The starting design is an antibody Fv set against the EIIB subunit of a PTS sugar transporter from an unclassified Cellulomonas. All structures here are computed, and each verdict on binding is a prediction about the modelled interface, with nothing measured.

Target: MTEVDAARVADALLAAVGGVGNIALLTRCWARLRFELVNPDAVDRDAVSAVPEVVLGVHQHGQFQVVLRAGLLETFAALENLLLQPRPAQDRRDEDAPYER

Starting design: VH: EVQLQESGPSLVKPSQTLSLTCSVTGDVLRFPYWSWIRKFPGNKLEYMGYINIYGATRYHPSLKSRISITRDTSKNQHYLQLSSVTTEDTATYYCANVRGQYWGEGTLVTVSA VL: DIVLTQSPATLSVTPGDSVSLSCRASQSVSDNLHWYQQKSHESPRLLIKYASDLHSGIPSRFSGSGSGTDFTLSINSVETEDFGMYFCQQGDRSPYTFGGGTKLEIK

Predicted structure:
Amino acid sequence: MTEVDAARVADALLAAVGGVGNIALLTRCWARLRFELVNPDAVDRDAVSAVPEVVLGVHQHGQFQVVLRAGLLETFAALENLLLQPRPAQDRRDEDAPYER
Amino acid sequence: EVQLQESGPSLVKPSQTLSLTCSVTGDVLRFPYWSWIRKFPGNKLEYMGYINIYGATRYHPSLKSRISITRDTSKNQHYLQLSSVTTEDTATYYCANVRGQYWGEGTLVTVSA
Amino acid sequence: DIVLTQSPATLSVTPGDSVSLSCRASQSVSDNLHWYQQKSHESPRLLIKYASDLHSGIPSRFSGSGSGTDFTLSINSVETEDFGMYFCQQGDRSPYTFGGGTKLEIK
């Protein structure tokens, strides 16, 4: 089912761009997901390219942009839902975690 | 079902720091990005910057040296600080979610000696 | 910075008229162009998102069109409650910017 795969694509892309903590803002246009990233160098380019629905990923206009063959709106919605969930406390380290990066 | 409300002083002296609070109530977990926008006299709007639920920020480049947006998730609040203000910072300040679906009522801040 | 130029600056109409408001971007903003209404003493209200998608709860007399650099907000049969300021805003790239606005006023 073509529309069901959006959750898998969203999970894979989220991990490939460095997780929810690395996404300052997610937007979209036409066929592109647009990630404004805290650390652009955290992108795993091989992981992005391994996603079959991805045509390409590029850094452009201060964003990491991912072109999808299809399912942009469904994948965008799936990613937005993942971004709504707070990180578990152990992922953040309250008092001794460094935030430089 | 989300409500936003700005609060803070309405008068600030030049060179001081403008500090505002945005309080968010309702279904706050549905919106991961919160922003500050200001409207100058003459109806010019400026998108000042935003913060996400995880604390990552992005600022308008012209404000980057003077602006700080922070949050307190336990209070469902986010904060604007703008340092070294001048009379040109006189504006109505709004908080909103980044996608513009919900806006606070706005608070007029006048910078005057 | 992407400059959004709105025209006309002021549009005087009678209720029942149909109108079109223009927003032109200095560079392509793809379809990431949004329209807001702001009435006197109120906060901005989202009308149209992504050039043509009517926001939930907005009357169907509002519609949007365009992509790239040229965008139009249309109001079919203006009602008395529609008078006020209209702003376009691009979210294509930082810094996000607003147009200078069009004032819709009663003739």
């Amino acid at each position: 089912m073509t529309e069901v795969d959006a959750a898998r694509v969203a999970d894979a892309l989220l991990a490939a761009v460095g997780g929810v903590g690395n996404i300052a803002l997610l937007t979209r246009c036409w066929a592109r997901l647009r990630f404004e990233l805290v650390n652009p160098d955290a992108v795993d380019r091989d992981a992005v390219s391994a996603v079959p629905e991805v045509v390409l990923g590029v850094h452009q206009h201060g964003q990491f942009q991912v072109v999808l063959r299809a399912g942009l709106l469904e994948t965008f919605a799936a990613l937005e839902n993942l971004l709504l969930q707070p990180r578990p406390a152990q992922d953040r380290r309250d008092e001794d975690a460094p935030y430089e990066r | 079902e989300v409500q936003l409300q700005e609060s803070g002083p309405s008068l600030v002296k030049p060179s001081q720091t403008l500090s505002l609070t945005c309080s968010v109530t309702g279904d706050v977990l549905r919106f991961p990005y919160w922003s500050w926008i200001r409207k100058f006299p003459g109806n010019k709007l400026e998108y000042m910057g935003y913060i996400n639920i995880y604390g990552a920020t992005r600022y308008h480049p012209s404000l980057k040296s003077r602006i700080s947006i922070t949050r307190d998730t336990s209070k469902n609040q986010h904060y604007l600080q703008l340092s070294s203000v001048t009379t040109e910072d006189t504006a109505t300040y709004y908080c909103a979610n980044v996608r513009g679906q919900y806006w606070g009522e706005g608070t007029l801040v006048t910078v005057s000696a | 910075d992407i400059v959004l130029t709105q025209s006309p600056a002021t549009l005087s109409v009678t209720p029942g008229d149909s109108v079109s408001l223009s927003c032109r971007a200095s560079q392509s903003v793809s379809d990431n162009l949004h329209w807001y209404q702001q009435k006197s003493h109120e906060s901005p209200r989202l009308l149209i998102k992504y050039a043509s998608d009517l926001h939930s709860g907005i009357p169907s007399r509002f519609s949007g069109s365009g992509s790239g650099t040229d965008f139009t907000l249309s109001i079919n049969s203006v009602e008395t409650e529609d008078f006020g300021m209209y702003f376009c805003q691009q979210g294509d790239r930082s810094p996000y910017t607003f147009g200078g606005g069009t004032k819709l006023e009663i003739k």

Numbering runs sequentially along each chain. HC and LC mark the binder's heavy and light chains, and all other residues belong to the target. The HC loops cover the target's A24 to L26 strand and reach the helix bearing E80 and L84. The LC loops meet target R28, C29, W30, R34 and H61. Each design is compared with the parent sequence, the best one so far.

HC Y33 lies against target A24 and L25 and hydrogen-bonds to the L26 backbone, while LC R93 rests on target H61. What happens with HC Y33->A and LC R93->H?

Prediction: Binding is expected to be essentially unchanged, and the parent stays. The alanine only grazes L25, while the histidine keeps the H61 contact and adds a hydrogen bond to it. That gain may offset the lost ring, or neither position may matter much.

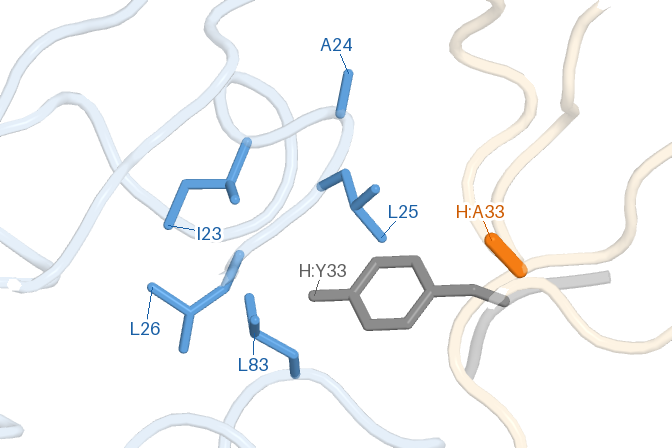
HC Y33->A near target A24, L25 and L26, with the old side chain gray, the new one orange and the target's residues blue. Here and below, any dashes link polar atoms that lie close in one sampled model; the text follows the consensus of the predictions, so the two can differ.

HC F31 brushes target L84. LC D31 forms a salt bridge with target R28, contacts C29 and W30, and hydrogen-bonds to the W30 backbone. How do HC F31->H and LC D31->W fare?

Prediction: Predicted affinity decreases, and both swaps are dropped. The complex cannot be modelled reliably, so the new contacts are unknown. A bulky, neutral tryptophan may fit poorly where a small acid served, but the swaps are not separated here.

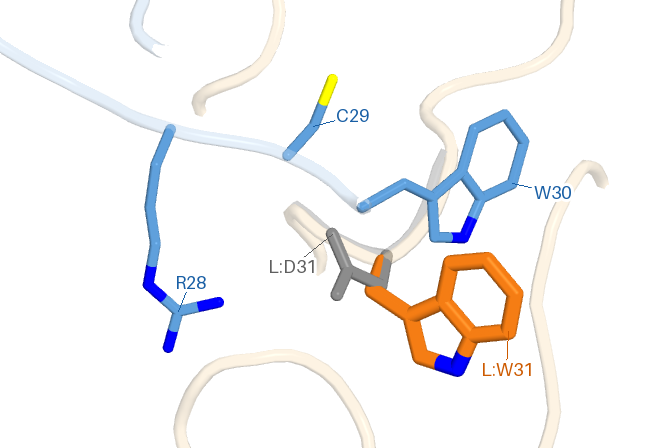
LC D31->W near target R28, C29 and W30, with the variant laid onto the parent's pose.

HC I53 sits at the edge of target L83 and L84, and LC D53 pairs with target R28. What comes of HC I53->V with LC D53->R?

Prediction: The pair is expected to hurt binding and is not kept. Again no trustworthy pose emerges. Putting a positive charge beside R28 is the likelier cause, although the shorter valine could contribute.

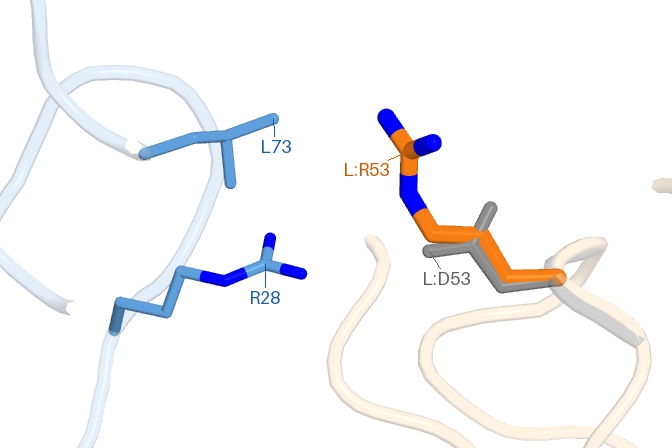
LC D53->R near target R28 and L73, with the variant laid onto the parent's pose.

HC P32, in CDR-H1, touches target L84. What does HC P32->L do?

Prediction: Predicted binding is greatly improved, and this becomes the parent sequence. The leucine reaches E80, L83 and L84, though HC Y33 loses contact with target A24. A longer hydrophobic side chain probably covers the helix's leucines more fully than the compact proline ring does.

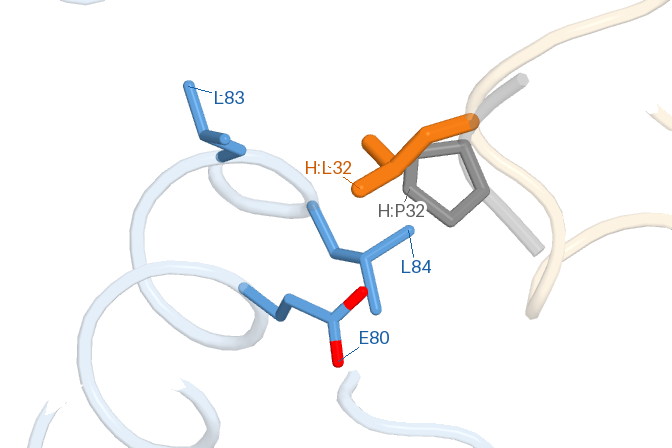
HC P32->L beside target E80, L83 and L84.

HC R58 makes a salt bridge with target E36 and a hydrogen bond to the L37 backbone. LC S30 lies against target C29 and W30. What follows from HC R58->K and LC S30->D?

Prediction: Predicted binding is reduced, so the parent stands. The pose shifts, leaving the lysine in marginal contact with E36 and the aspartate skimming C29, W30 and R34. Lysine keeps the charge but perhaps cannot bridge two partners as arginine's forked end does. Either swap could be responsible.

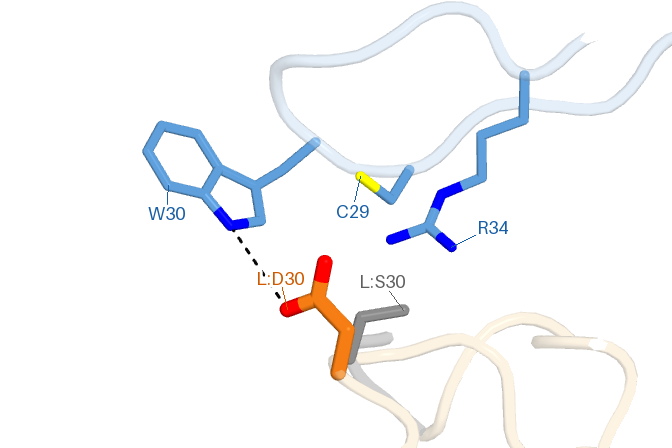
LC S30->D near target C29, W30 and R34.

HC Y54, in CDR-H2, now lies against target V20 and L83 and hydrogen-bonds to the L83 backbone. What is the effect of HC Y54->H?

Prediction: This swap is expected to hurt binding and is discarded. Histidine keeps the V20 contact and the hydrogen bond but no longer nestles against L83, and HC V98 loses target L25. The smaller, more polar ring may cover this hydrophobic patch less well.

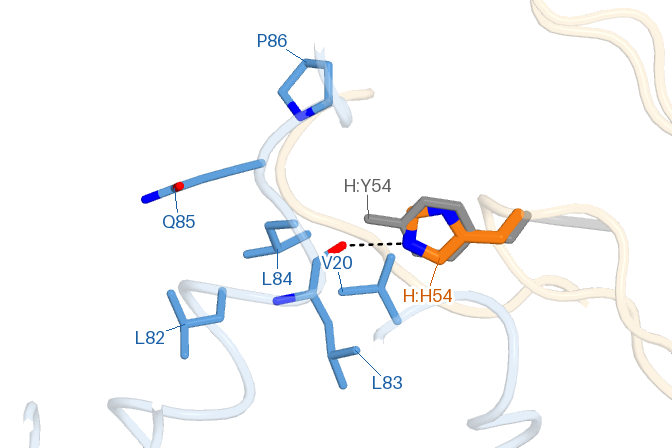
HC Y54->H near target V20, L83 and L84.

HC Y54 has those same contacts, and LC N32 lightly meets target T27 and R28. What about HC Y54->K with LC N32->S?

Prediction: Predicted affinity holds about level, and neither swap is adopted. The lysine keeps only V20. In a shifted pose, the serine and the LC G91 backbone hydrogen-bond to target R34, and LC D31 gains a bond to W30, while contacts with A24, L25 and C29 are lost elsewhere. The new bonds may compensate, so lysine alone cannot be assumed to match tyrosine.

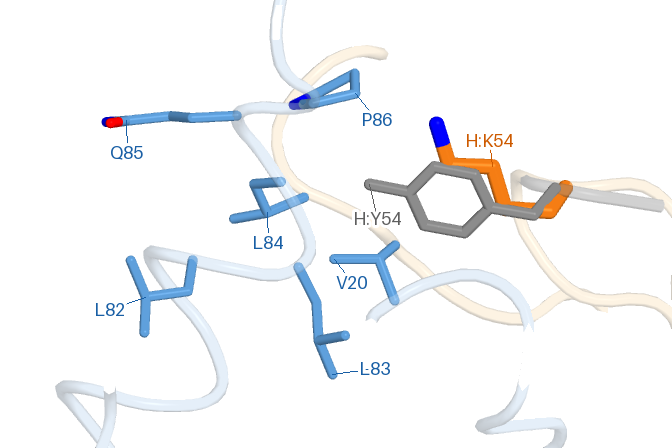
HC Y54->K near target V20, L83 and L84.

HC Y50 covers target A24 and L25 and hydrogen-bonds to E36, while LC S28 just reaches target W30. Where do HC Y50->L and LC S28->I lead?

Prediction: Predicted affinity increases, and both swaps enter the parent sequence. The pose shifts, with the leucine against L25 and the isoleucine against W30. The hydrogen bonds to E36 from HC Y50 and LC Y96 disappear, as does the L25 contact of HC V98. Matching hydrophobic side chains to hydrophobic partners may outweigh those losses, though the credit cannot be divided.

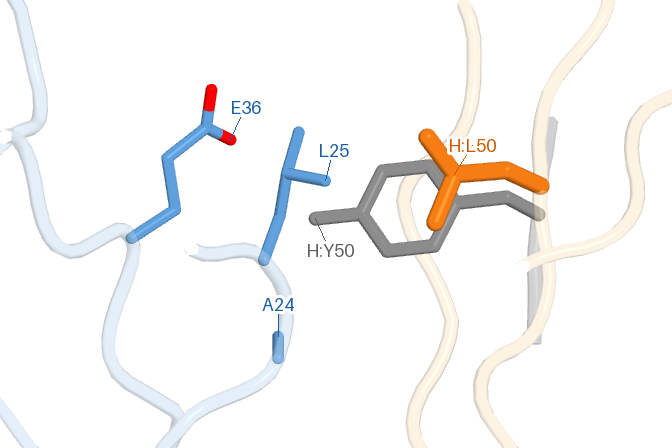
HC Y50->L beside target A24, L25 and E36.

HC R30 contacts A97 and P98 in the target's tail, and HC L50 rests on target L25. What results from HC R30->L with the reversion HC L50->Y?

Prediction: Predicted binding is sharply reduced, and the parent is retained. The leucine at HC 30 only grazes L84. The tyrosine regains A24 and its bond to E36, and LC Y96 also bonds to E36 again. Restoring those bonds does not rescue the design, whose loss could come from the tyrosine, the missing tail contact or both.

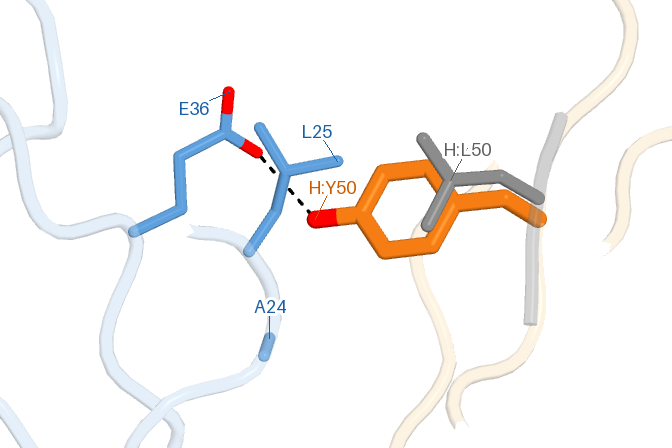
HC L50->Y beside target A24, L25 and E36.

HC A56, in CDR-H2, sits against target A24. How does HC A56->P fare?

Prediction: Predicted affinity decreases, so alanine stays. Proline keeps A24 and adds V38, so the contacts do not explain the loss. Its rigid backbone may suit this loop poorly.

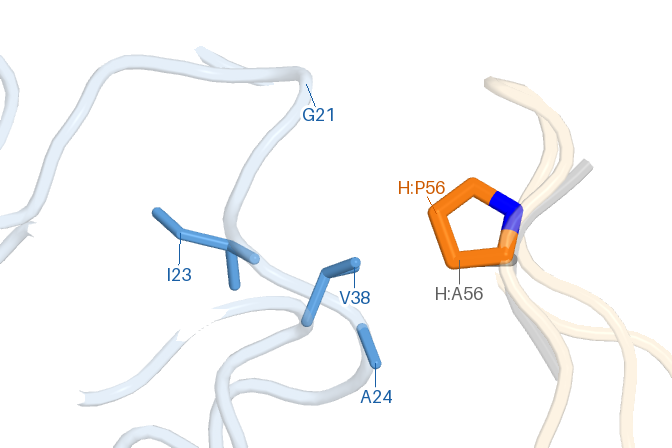
HC A56->P near target A24 and V38.

HC A56 again starts against target A24, and HC Y102 has no consistent target partner. What do HC A56->T and HC Y102->F bring?

Prediction: Predicted binding is about unchanged, and the parent carries on. Threonine keeps the A24 contact, and phenylalanine also lacks a consistent partner. HC 56 seems to have room for a slightly larger side chain.

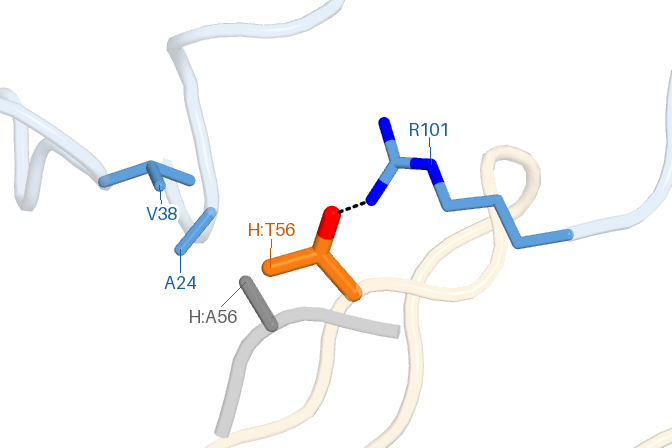
HC A56->T near target A24 and V38.

HC F31 skims target L84, and LC G91, in CDR-L3, makes no lasting target contact. What happens with HC F31->H and LC G91->T?

Prediction: The pair is expected to help binding and gives a new parent sequence. The histidine still only skims L84, and the threonine finds no lasting partner, so direct contacts do not account for the gain. The pose shifts, bringing LC N32 against target C29 and taking LC S30 off C29 and W30, which suggests an indirect effect. Since histidine is accepted here, LC D31->W looks the likelier problem in its earlier pairing.

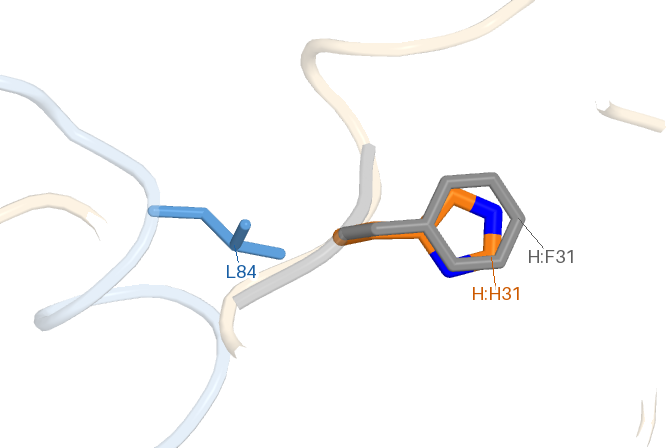
HC F31->H near target L84.

HC L50 contacts target L25. LC D31 lies against target C29 and W30, hydrogen-bonding to both the backbone and side chain of W30. What comes of HC L50->P and LC D31->Y?

Prediction: Predicted affinity decreases steeply, and both swaps are rejected. Proline hardly reaches A24 and L25. Tyrosine keeps the other contacts but loses the bond to the W30 side chain. As the pose shifts, LC N32 leaves C29 and LC Y50 leaves R28, while the HC rearranges its contacts around V20, A24 and L37. Proline may distort its strand, and a large ring at LC 31 is again a suspect.

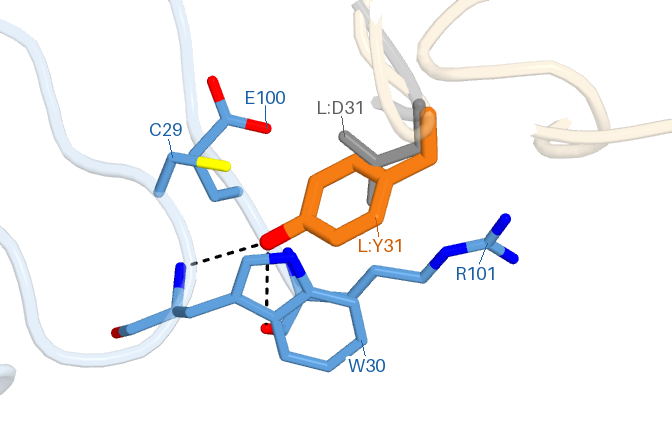
LC D31->Y near target C29 and W30, with the parent laid onto the new pose.

HC A56 still touches target A24. What does HC A56->P do in the current parent sequence?

Prediction: Predicted binding is reduced here too, and the swap is dropped. Proline again contacts A24 and V38, and HC N52 settles against A24, but HC L32 loses target E80. With threonine apparently tolerated, backbone restriction is a more plausible cause than size.

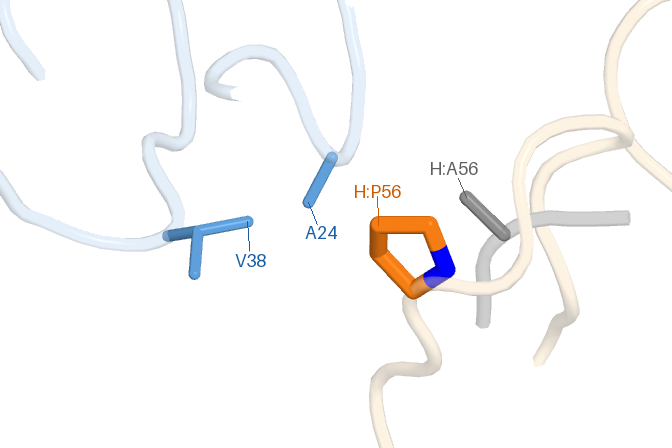
HC A56->P beside target A24 and V38.

LC Y96, in CDR-L3, now makes only faint contact with target L25, T27 and E36. What is the effect of LC Y96->F?

Prediction: Binding is expected to stay much the same, so tyrosine remains. Phenylalanine sits against L25. The hydroxyl's bond to E36 is already absent in the parent, which probably explains why removing it matters little.

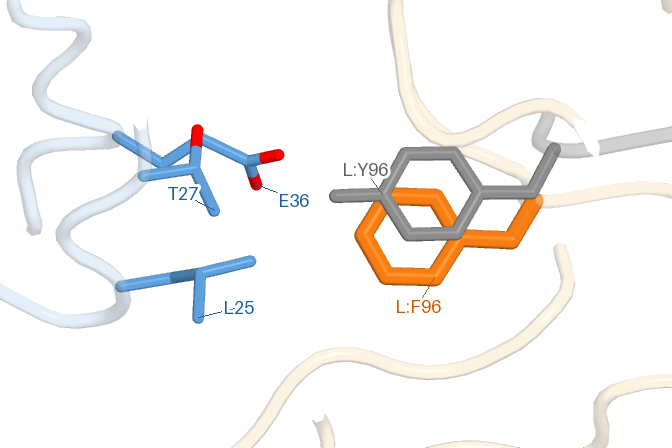
LC Y96->F near target L25, T27 and E36.

The best design overall carries HC F31->H, HC P32->L, HC Y50->L, LC S28->I and LC G91->T. Its modelled interface is confident, and its predicted binding is greatly improved over the start.

Final design: VH: EVQLQESGPSLVKPSQTLSLTCSVTGDVLRHLYWSWIRKFPGNKLEYMGLINIYGATRYHPSLKSRISITRDTSKNQHYLQLSSVTTEDTATYYCANVRGQYWGEGTLVTVSA VL: DIVLTQSPATLSVTPGDSVSLSCRASQIVSDNLHWYQQKSHESPRLLIKYASDLHSGIPSRFSGSGSGTDFTLSINSVETEDFGMYFCQQTDRSPYTFGGGTKLEIK

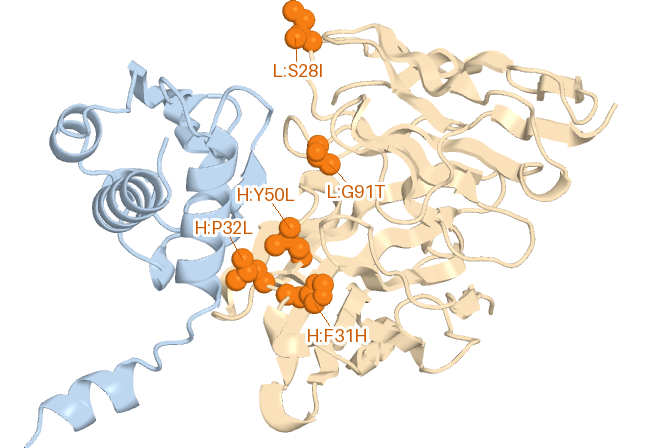
The whole final complex, with the target pale blue, the binder pale orange and the side chains that differ from the start as orange spheres.

What does this target want from a binder?

The predictions favor hydrophobic cover for its exposed leucines. The clearest case is leucine at HC 32, against target E80, L83 and L84. Tyrosine at HC 54 suits target V20 and L83. Leucine at HC 50 covers target L25, though its support comes only from paired swaps, as does that for HC H31, LC I28 and LC T91.

Around these patches, the favored design keeps complementary charges: HC R58 with target E36, HC R99 with E80, and LC D92 with R34. A small polar side chain, LC D31, hydrogen-bonds to target W30, while HC Y33 and HC N52 bond to the target backbone between I23 and L26.

The predictions argue against proline at HC 56 and histidine at HC 54. Less certainly, because each came with another swap, they disfavor large aromatics at LC 31, arginine at LC 53, aspartate at LC 30, leucine at HC 30, lysine at HC 58, and proline or a return to tyrosine at HC 50.